# Designing a nanobody against HypA

The starting design is a 113-residue nanobody modelled against HypA, a hydrogenase maturation factor from Alphaproteobacteria. All structures and binding outcomes here come from computation, not from measurement.

Target sequence: MHEITITCALMRVVNEEVLRRGGGKVSEITMTIGGLQGIEPRVLESSFNLLAEDTNMAGALLKINRRPVRVFCRDCEDERVADHRFRCGSCQGSDVSVLPSQGMTVDEIVVCA

Starting nanobody: QVQLQESGGGLVQAGGSLRLSCAASGNIRATNNMGWYRQAPGKEREFVAAIFRLDATEYADSVKGRFTISRDNAKNTVYLQMNSLKPEDTAVYYCASLGYGYWGQGTQVTVSS

In silico complex, binder last:
């Protein structure tokens, strides 16, 4: 269910941009998912391909990036990118607060003429 | 090419209900992803609801739980059931073929207090 929700949001954003352009077939989409979202990119790709069948997005390449997790590091007294263990990526300290992060964004859409 | 015609708008009291219809003709493949948008005076057009292939749906937060999008493929028609209407729902409602760039001409919905 989580992947379907993200897929519908993705398709709405893409369709709004294509509608603004007056239509077109989508050949490529680049998106970024939130760093704390627990969805596997392959599951998201499968959901997208299923819902995209017989649409203007059929066969489009879906490129998925994951947004870095950002923290406030008290040792550095600044915002830092966290490592995979949620420690400061600069000093490796664990005295950090996880900062709010955006969820999914659509970064680029390639529309064929 | 697809032609979209909205109907079902009108004047209704707050708390009331209306059902909008969007009849599609022409290339029915353009109707796999359909959406409803609305535009109030002095505001930008905004997303209301979408229906995707396999009847997956998405709603704007402001209408969740009150509005339901659906379709009848035999009639090539998409519906927007609007319940618990508020004065803030007053707008021209547009049907759109998502991804193919076609809009209907709109139907006025006016909700009186």
């Amino acid at each position: 269910m989580h992947e379907i929700t993200i897929t519908c949001a993705l398709m709405r954003v893409v369709n709004e941009e294509v509608l603004r352009r007056g239509g077109g077939k989508v050949s490529e989409i680049t998106m970024t998912i939130g760093g704390l979202q627990g969805i596997e990119p392959r599951v998201l790709e499968s959901s997208f391909n299923l819902l995209a069948e017989d649409t203007n997005m059929a066969g489009a390449l879906l490129k998925i990036n994951r947004r870095p997790v950002r923290v406030f590091c008290r040792d550095c007294e600044d915002e830092r990118v966290a490592d995979h263990r949620f420690r400061c990526g600069s000093c490796q300290g664990s005295d950090v607060s996880v900062l709010p992060s955006q969820g999914m964004t659509v970064d680029e859409i390639v529309v064929c003429a | 090419q697809v032609q979209l015609q909205e109907s079902g708008g009108g004047l209704v009291q707050a708390g009331g209900s209306l059902r909008l219809s969007c009849a599609a003709s022409g290339n029915i493949r353009a109707t796999n992803n359909m959406g409803w948008y609305r535009q109030a005076p002095g505001k930008e057009r905004e997303f209301v609801a979408a229906i995707f292939r396999l009847d997956a749906t998405e709603y704007a937060d402001s209408v969740k739980g009150r509005f339901t999008i659906s379709r009848d493929n035999a009639k090539n028609t998409v519906y927007l059931q609007m319940n618990s209407l508020k004065p803030e729902d007053t707008a021209v409602y547009y049907c759109a073929s998502l991804g193919y760039g076609y809009w209907g001409q709109g139907t006025q919905v006016t909700v009186s207090s």

Residues are numbered sequentially along each chain, not by an antibody scheme. The nanobody lies along a target helix, with CDR2 against its C8, M11 and R12, CDR3 against its N15, and framework side chains against its R12, E16 and L19. The CDRs also reach a second helix and loop, from target L50 to N56. Each mutant is made from the best design so far, the incumbent, and compared with it. Edits always refer to the nanobody.

Mutant 1. F52G/T57S alters CDR2, where F52 rests on target C8, M11 and R12, and T57 grazes target C8. The modelled interaction gets weaker. Neither replacement keeps a steady contact, and binder G99 loses its hydrogen bond to target N56. Removing the ring probably leaves the helix uncovered, although the two edits are not separated.

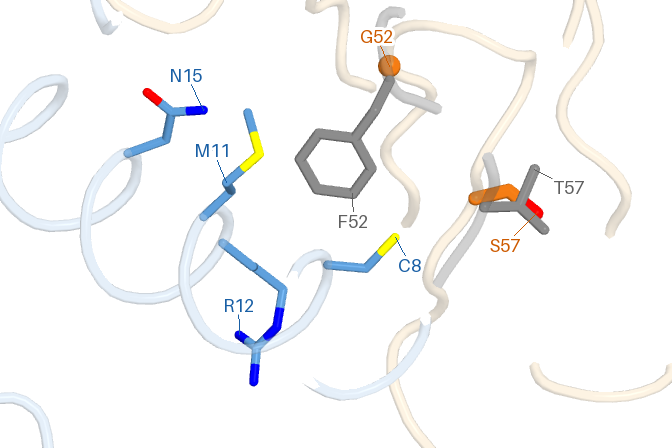
F52G/T57S beside target C8, M11 and R12, with old side chains gray, new ones orange and target residues blue. Dashes in these pictures mark polar contacts in a single prediction; the text goes by what most predictions agree on, which may be fewer bonds.

Mutant 2. G101H/Y102F changes two CDR3 residues: G101 only brushes target L19, G22 and G23, and Y102 brushes target L19. The pair is predicted to boost binding and becomes the incumbent. H101 packs against all three target residues and hydrogen-bonds to the G22 backbone, while F102 makes no lasting contact. Histidine plausibly fills space that glycine leaves empty at the helix end.

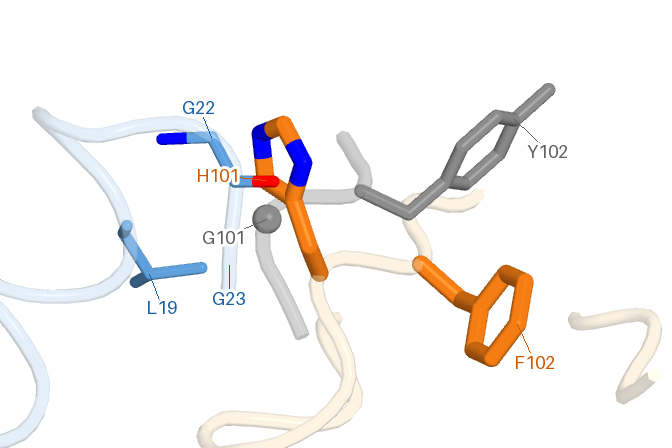
G101H/Y102F with target L19, G22 and G23.

Mutant 3. A56I enlarges a CDR2 alanine that lightly touches target I4, C8 and L51. Predicted binding diminishes. I56 does pack on target I4 and C8, and CDR3 gains contacts, but binder L54 leaves target L50 and binder E58 leaves target C8. The branched side chain may displace its neighbours in this setting.

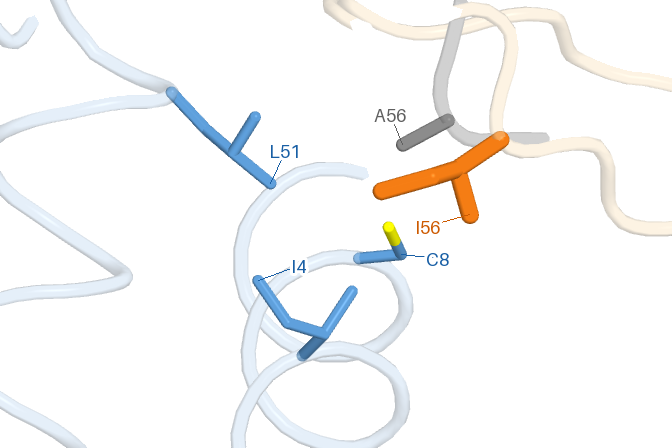
A56I with target I4, C8 and L51.

Mutant 4. In N33T/D55G, the CDR1 asparagine being replaced skims target M11, N15, L51 and T55, while the CDR2 aspartate has no steady contact. The modelled interaction gets much weaker, and no reliable pose emerges. Such faint contacts do not explain the loss; either edit might disturb the shape of its loop.

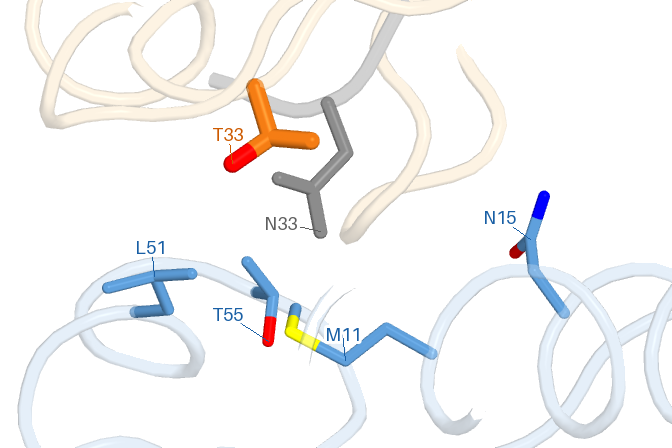
N33T with target M11, N15, L51 and T55.

Mutant 5. N33S shortens the same lightly touching asparagine on its own. It is predicted to diminish binding. Serine still grazes target M11, N15 and T55 but no longer L51, a difference too small to offer a clear reason.

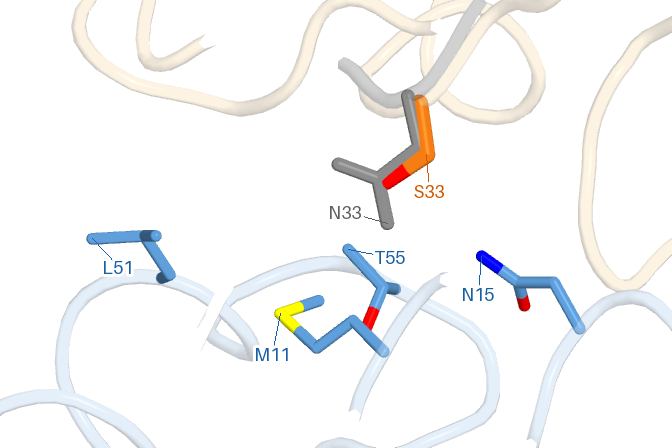
N33S with target M11, N15, L51 and T55.

Mutant 6. E58Y replaces a CDR2 glutamate that packs on target C8 and R12 and forms a salt bridge with that arginine. Predicted binding falls sharply, leaving no dependable pose. Tyrosine both removes the complementary charge and adds a rigid ring, and either could be responsible.

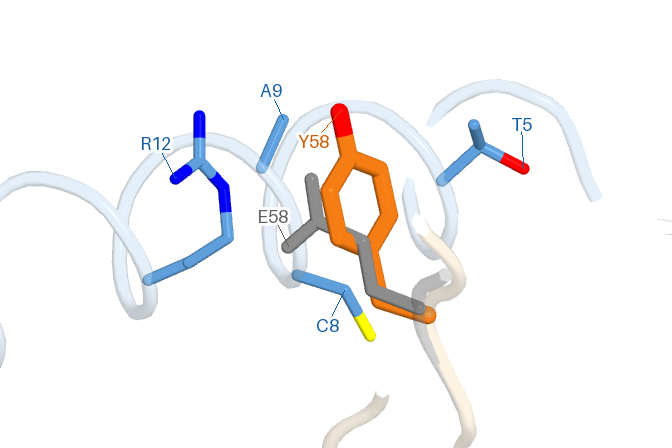
E58Y with target T5, C8, A9 and R12.

Mutant 7. S97P/L98F edits CDR3, where S97 just reaches target L19 and L98 lies on target N15. The modelled interaction is essentially unchanged, so the incumbent stays. F98 covers target M11 as well as N15, and binder Y37 gains a hydrogen bond to that asparagine. P97 has no steady contact, however, and binder R29 leaves target D54, so gains and losses may cancel.

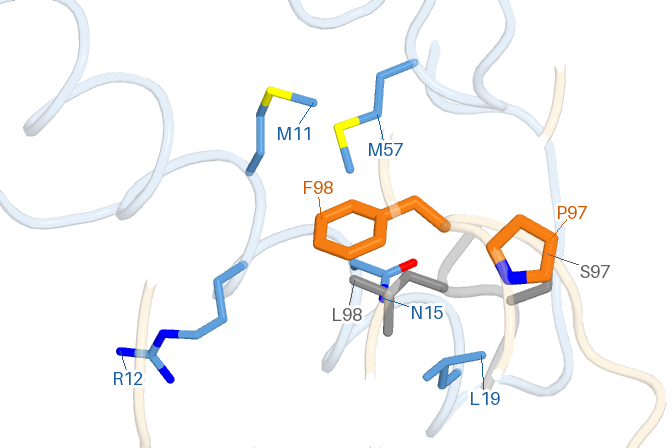
S97P/L98F with target M11, N15 and L19.

Mutant 8. R29K/N32D/R53L spans CDR1 and CDR2. R29 packs on target D54, and N32 hydrogen-bonds to that residue's backbone. R53 bonds to the target L50 backbone, packs on target L51 and E53, and forms a salt bridge with the latter. The combination is predicted to diminish binding greatly, and no convincing pose is found. Removing a positive charge and adding a negative one probably suits this acidic loop poorly, though no single edit can be blamed.

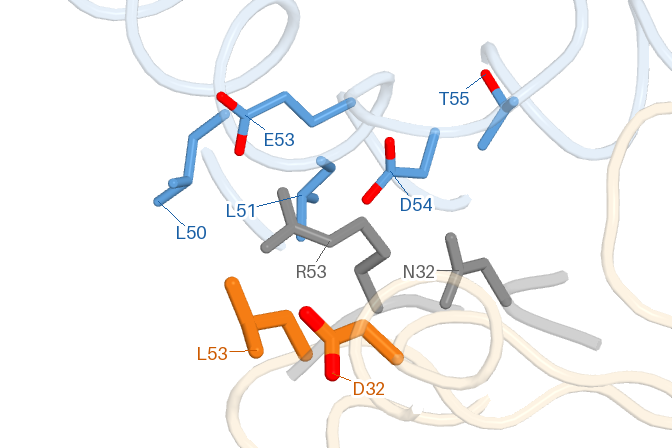
N32D and R53L with target L50, L51, E53 and D54.

Mutant 9. F52Y adds a hydroxyl to the ring lying on target C8 and M11. The modelled interaction gets stronger, and the edit is carried forward. Y52 keeps both contacts and hydrogen-bonds to the target C8 backbone. Tyrosine seems to preserve the ring's coverage of the helix while offering a polar contact too.

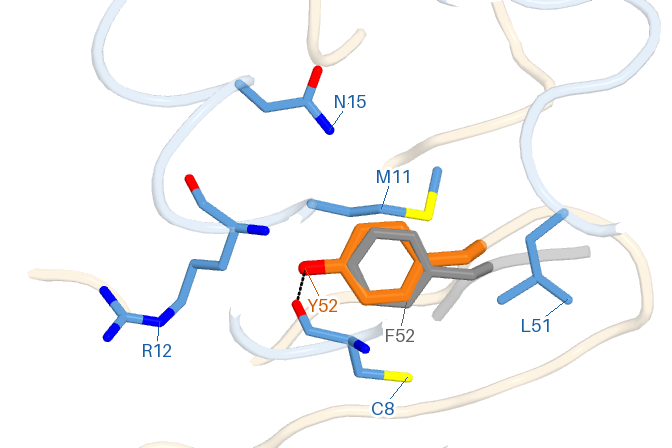
F52Y with target C8, M11, R12 and L51.

Mutant 10. F102Y restores the original residue at a position with no steady target contact. Predicted binding stays about level, and the incumbent keeps F102. Y102 makes no steady contact either, which points to H101 as the source of the gain in mutant 2.

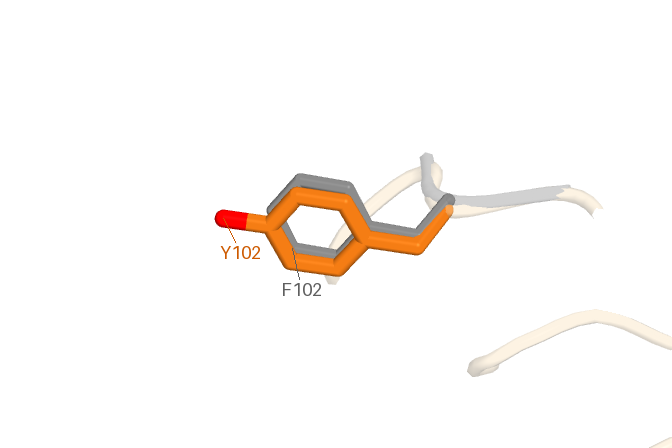
F102Y, with no target residue near enough to draw.

Mutant 11. Y52I/R53Y/L98I replaces the ring on target C8 and M11, the arginine bound along target L50, L51 and E53, and the leucine on target N15. The modelled interaction gets far weaker, with no trustworthy pose. Losing both aromatic packing at 52 and a salt bridge at 53 is a plausible cause, but the three effects cannot be separated.

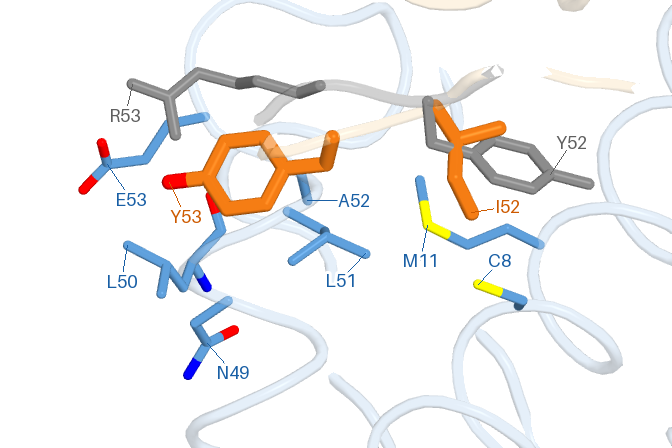
Y52I and R53Y in an overlay of the two designs, with target C8, M11, L50, L51 and E53.

Mutant 12. N33S/A56I/Y100R changes all three CDRs. N33 grazes target M11, N15 and T55, A56 grazes target I4, C8 and L51, and Y100 packs on target N56 and bonds to its backbone. Together the edits are predicted to boost binding, and all three enter the incumbent. R100 forms a salt bridge with target D54 and hydrogen-bonds to its backbone, while its own backbone bonds to target N56. I56 packs on target I4, and S33 makes only faint contacts. Binder Y52 trades its hydrogen bond for packing on target L51, and binder E58 loses its salt bridge. Since N33S and A56I each lost alone, arginine's match to the acidic loop is the likeliest benefit, although it is not isolated and the background now includes Y52.

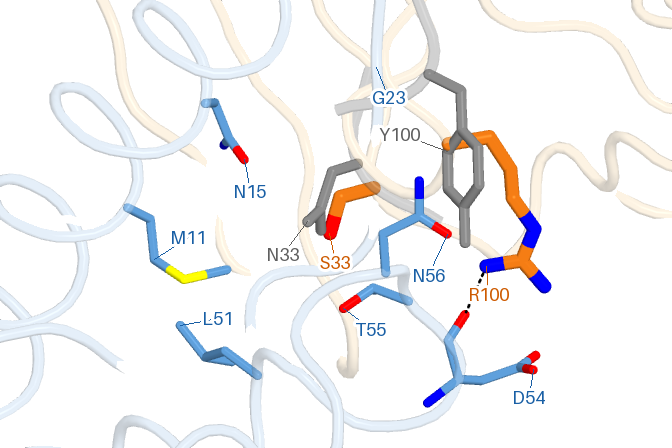
N33S and Y100R with target L51, D54, T55 and N56.

Mutant 13. L98F, now without a partner edit, replaces the leucine on target N15. The modelled interaction gets weaker. F98 reaches target L19 as well as N15, but binder H101 stops packing on that asparagine and binder G99 loses its backbone bond to target N56. The larger ring may unsettle this version of CDR3, which differs from the one in mutant 7.

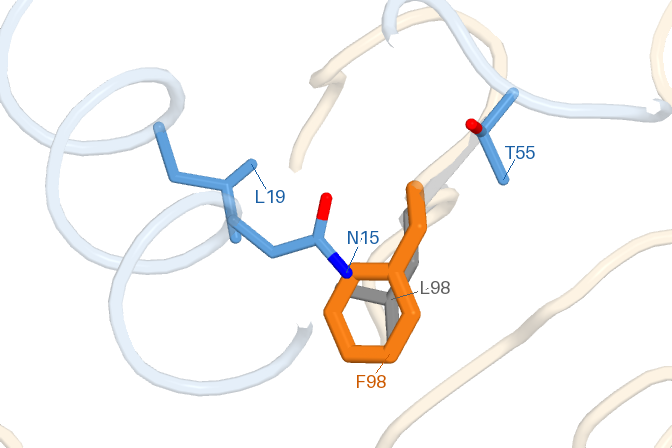
L98F with target N15, L19 and T55.

Mutant 14. S33I/L98G enlarges the serine grazing target L51 and T55 and removes the side chain resting on target N15. A large drop in binding is predicted. I33 packs on target M11 and T55, but G98 only skims the surface, and CDR3 loses contacts from A96 to target L19 and from G99 to target N56. A cavity at 98, crowding at 33, or both may outweigh the new contacts.

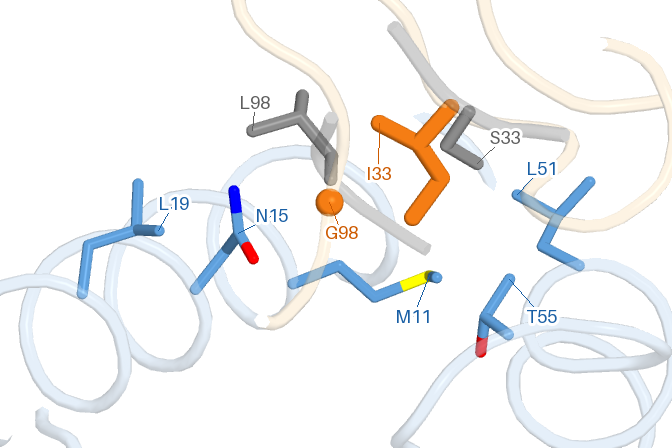
S33I/L98G with target M11, N15, L19 and T55.

Mutant 15. R100Y/H101G returns two CDR3 positions to their starting residues. R100 engages target D54 and N56, while H101 now hydrogen-bonds to target N15 and packs on target N15, V18, L19 and M57. Reverting them is predicted to diminish binding. Y100 keeps a bond to the target D54 backbone but cannot form a salt bridge, and G101 makes only glancing contacts. This supports the value of the pair without dividing the credit.

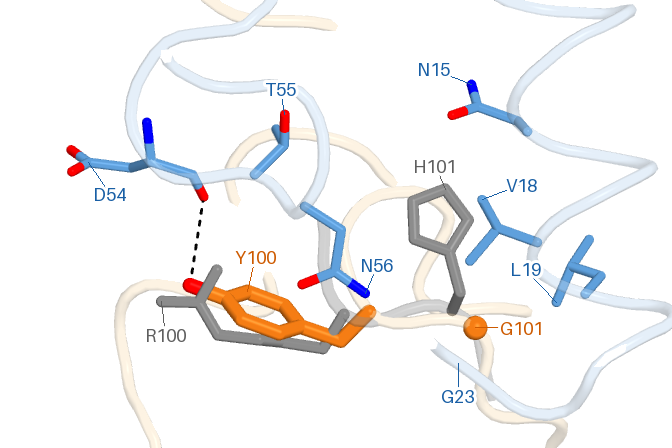
R100Y/H101G with target N15, V18, L19, D54 and N56.

Mutant 16. R29Y/L54I replaces an arginine that now has no steady contact and a leucine lying on target L50. The modelled interaction holds about even, and the incumbent remains. Y29 is also unengaged, I54 only brushes target L50, and binder E58 regains its salt bridge. Both positions appear fairly tolerant.

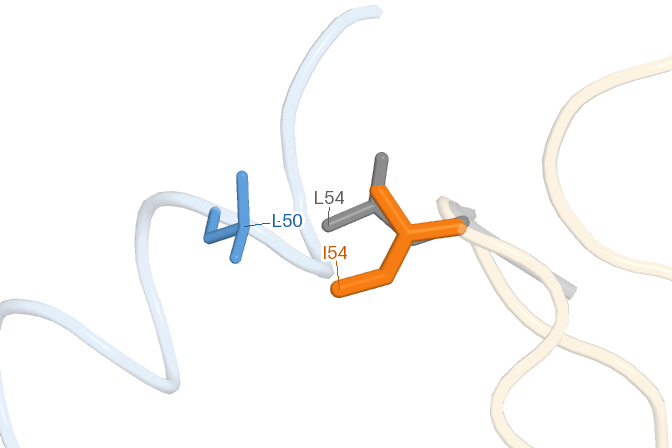
L54I with target L50.

Mutant 17. N32L/Y52R/L98F changes the asparagine now grazing target D54, the ring on target C8, M11 and L51, and the leucine on target N15. Predicted binding diminishes severely. The pose shifts, none of the new side chains holds a steady contact, and binder Y37, L54 and E58 lose contacts too. Arginine at 52 may fit badly on a nonpolar patch near target R12, though the other edits could contribute.

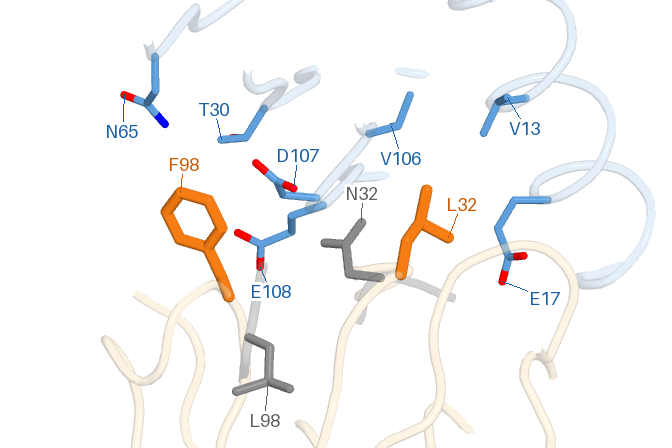
N32L and L98F with the two binders overlaid, showing target V13, E17, T30 and D107.

The best design overall is mutant 12, carrying N33S/F52Y/A56I/Y100R/G101H/Y102F. Its modelled interaction is far stronger than that of the starting design, and its interface is predicted with confidence.

Final nanobody: QVQLQESGGGLVQAGGSLRLSCAASGNIRATNSMGWYRQAPGKEREFVAAIYRLDITEYADSVKGRFTISRDNAKNTVYLQMNSLKPEDTAVYYCASLGRHFWGQGTQVTVSS

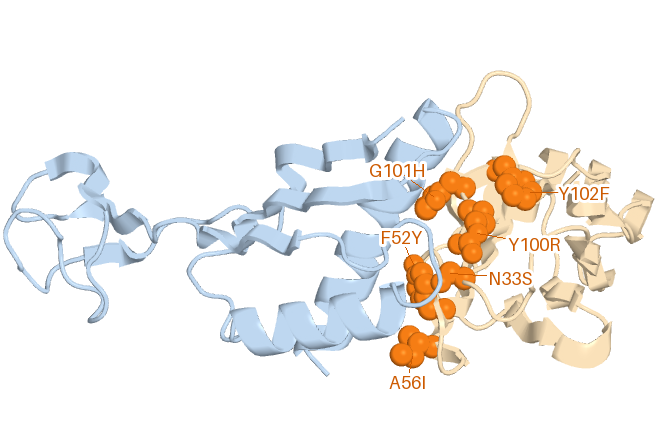
The final complex, with the target pale blue, the nanobody pale orange and side chains that differ from the start as orange spheres.

The predictions favor a binder that covers the target's first helix and brings positive charge to its acidic loop. On the helix, they favor an aromatic ring at binder position 52, preferably tyrosine, over target C8 and M11. They also favor glutamate at 58 beside target R12, leucine at 98 on target N15, and histidine at 101 against target N15, V18 and L19. Framework Y37, F47 and W103, never edited, complete that face. At the loop, the favored design pairs binder R53 with target E53 and binder R100 with target D54, though neither arginine is tested alone.

Binder positions 29, 54 and 102 appear more forgiving, while S33 and I56 succeed only in combination with other edits. The predictions argue against tyrosine at 58 and against combinations that remove the ring at 52, the arginine at 53 or the side chain at 98. Extra bulk deserves caution too, since a side chain can gain contacts while its neighbours lose theirs.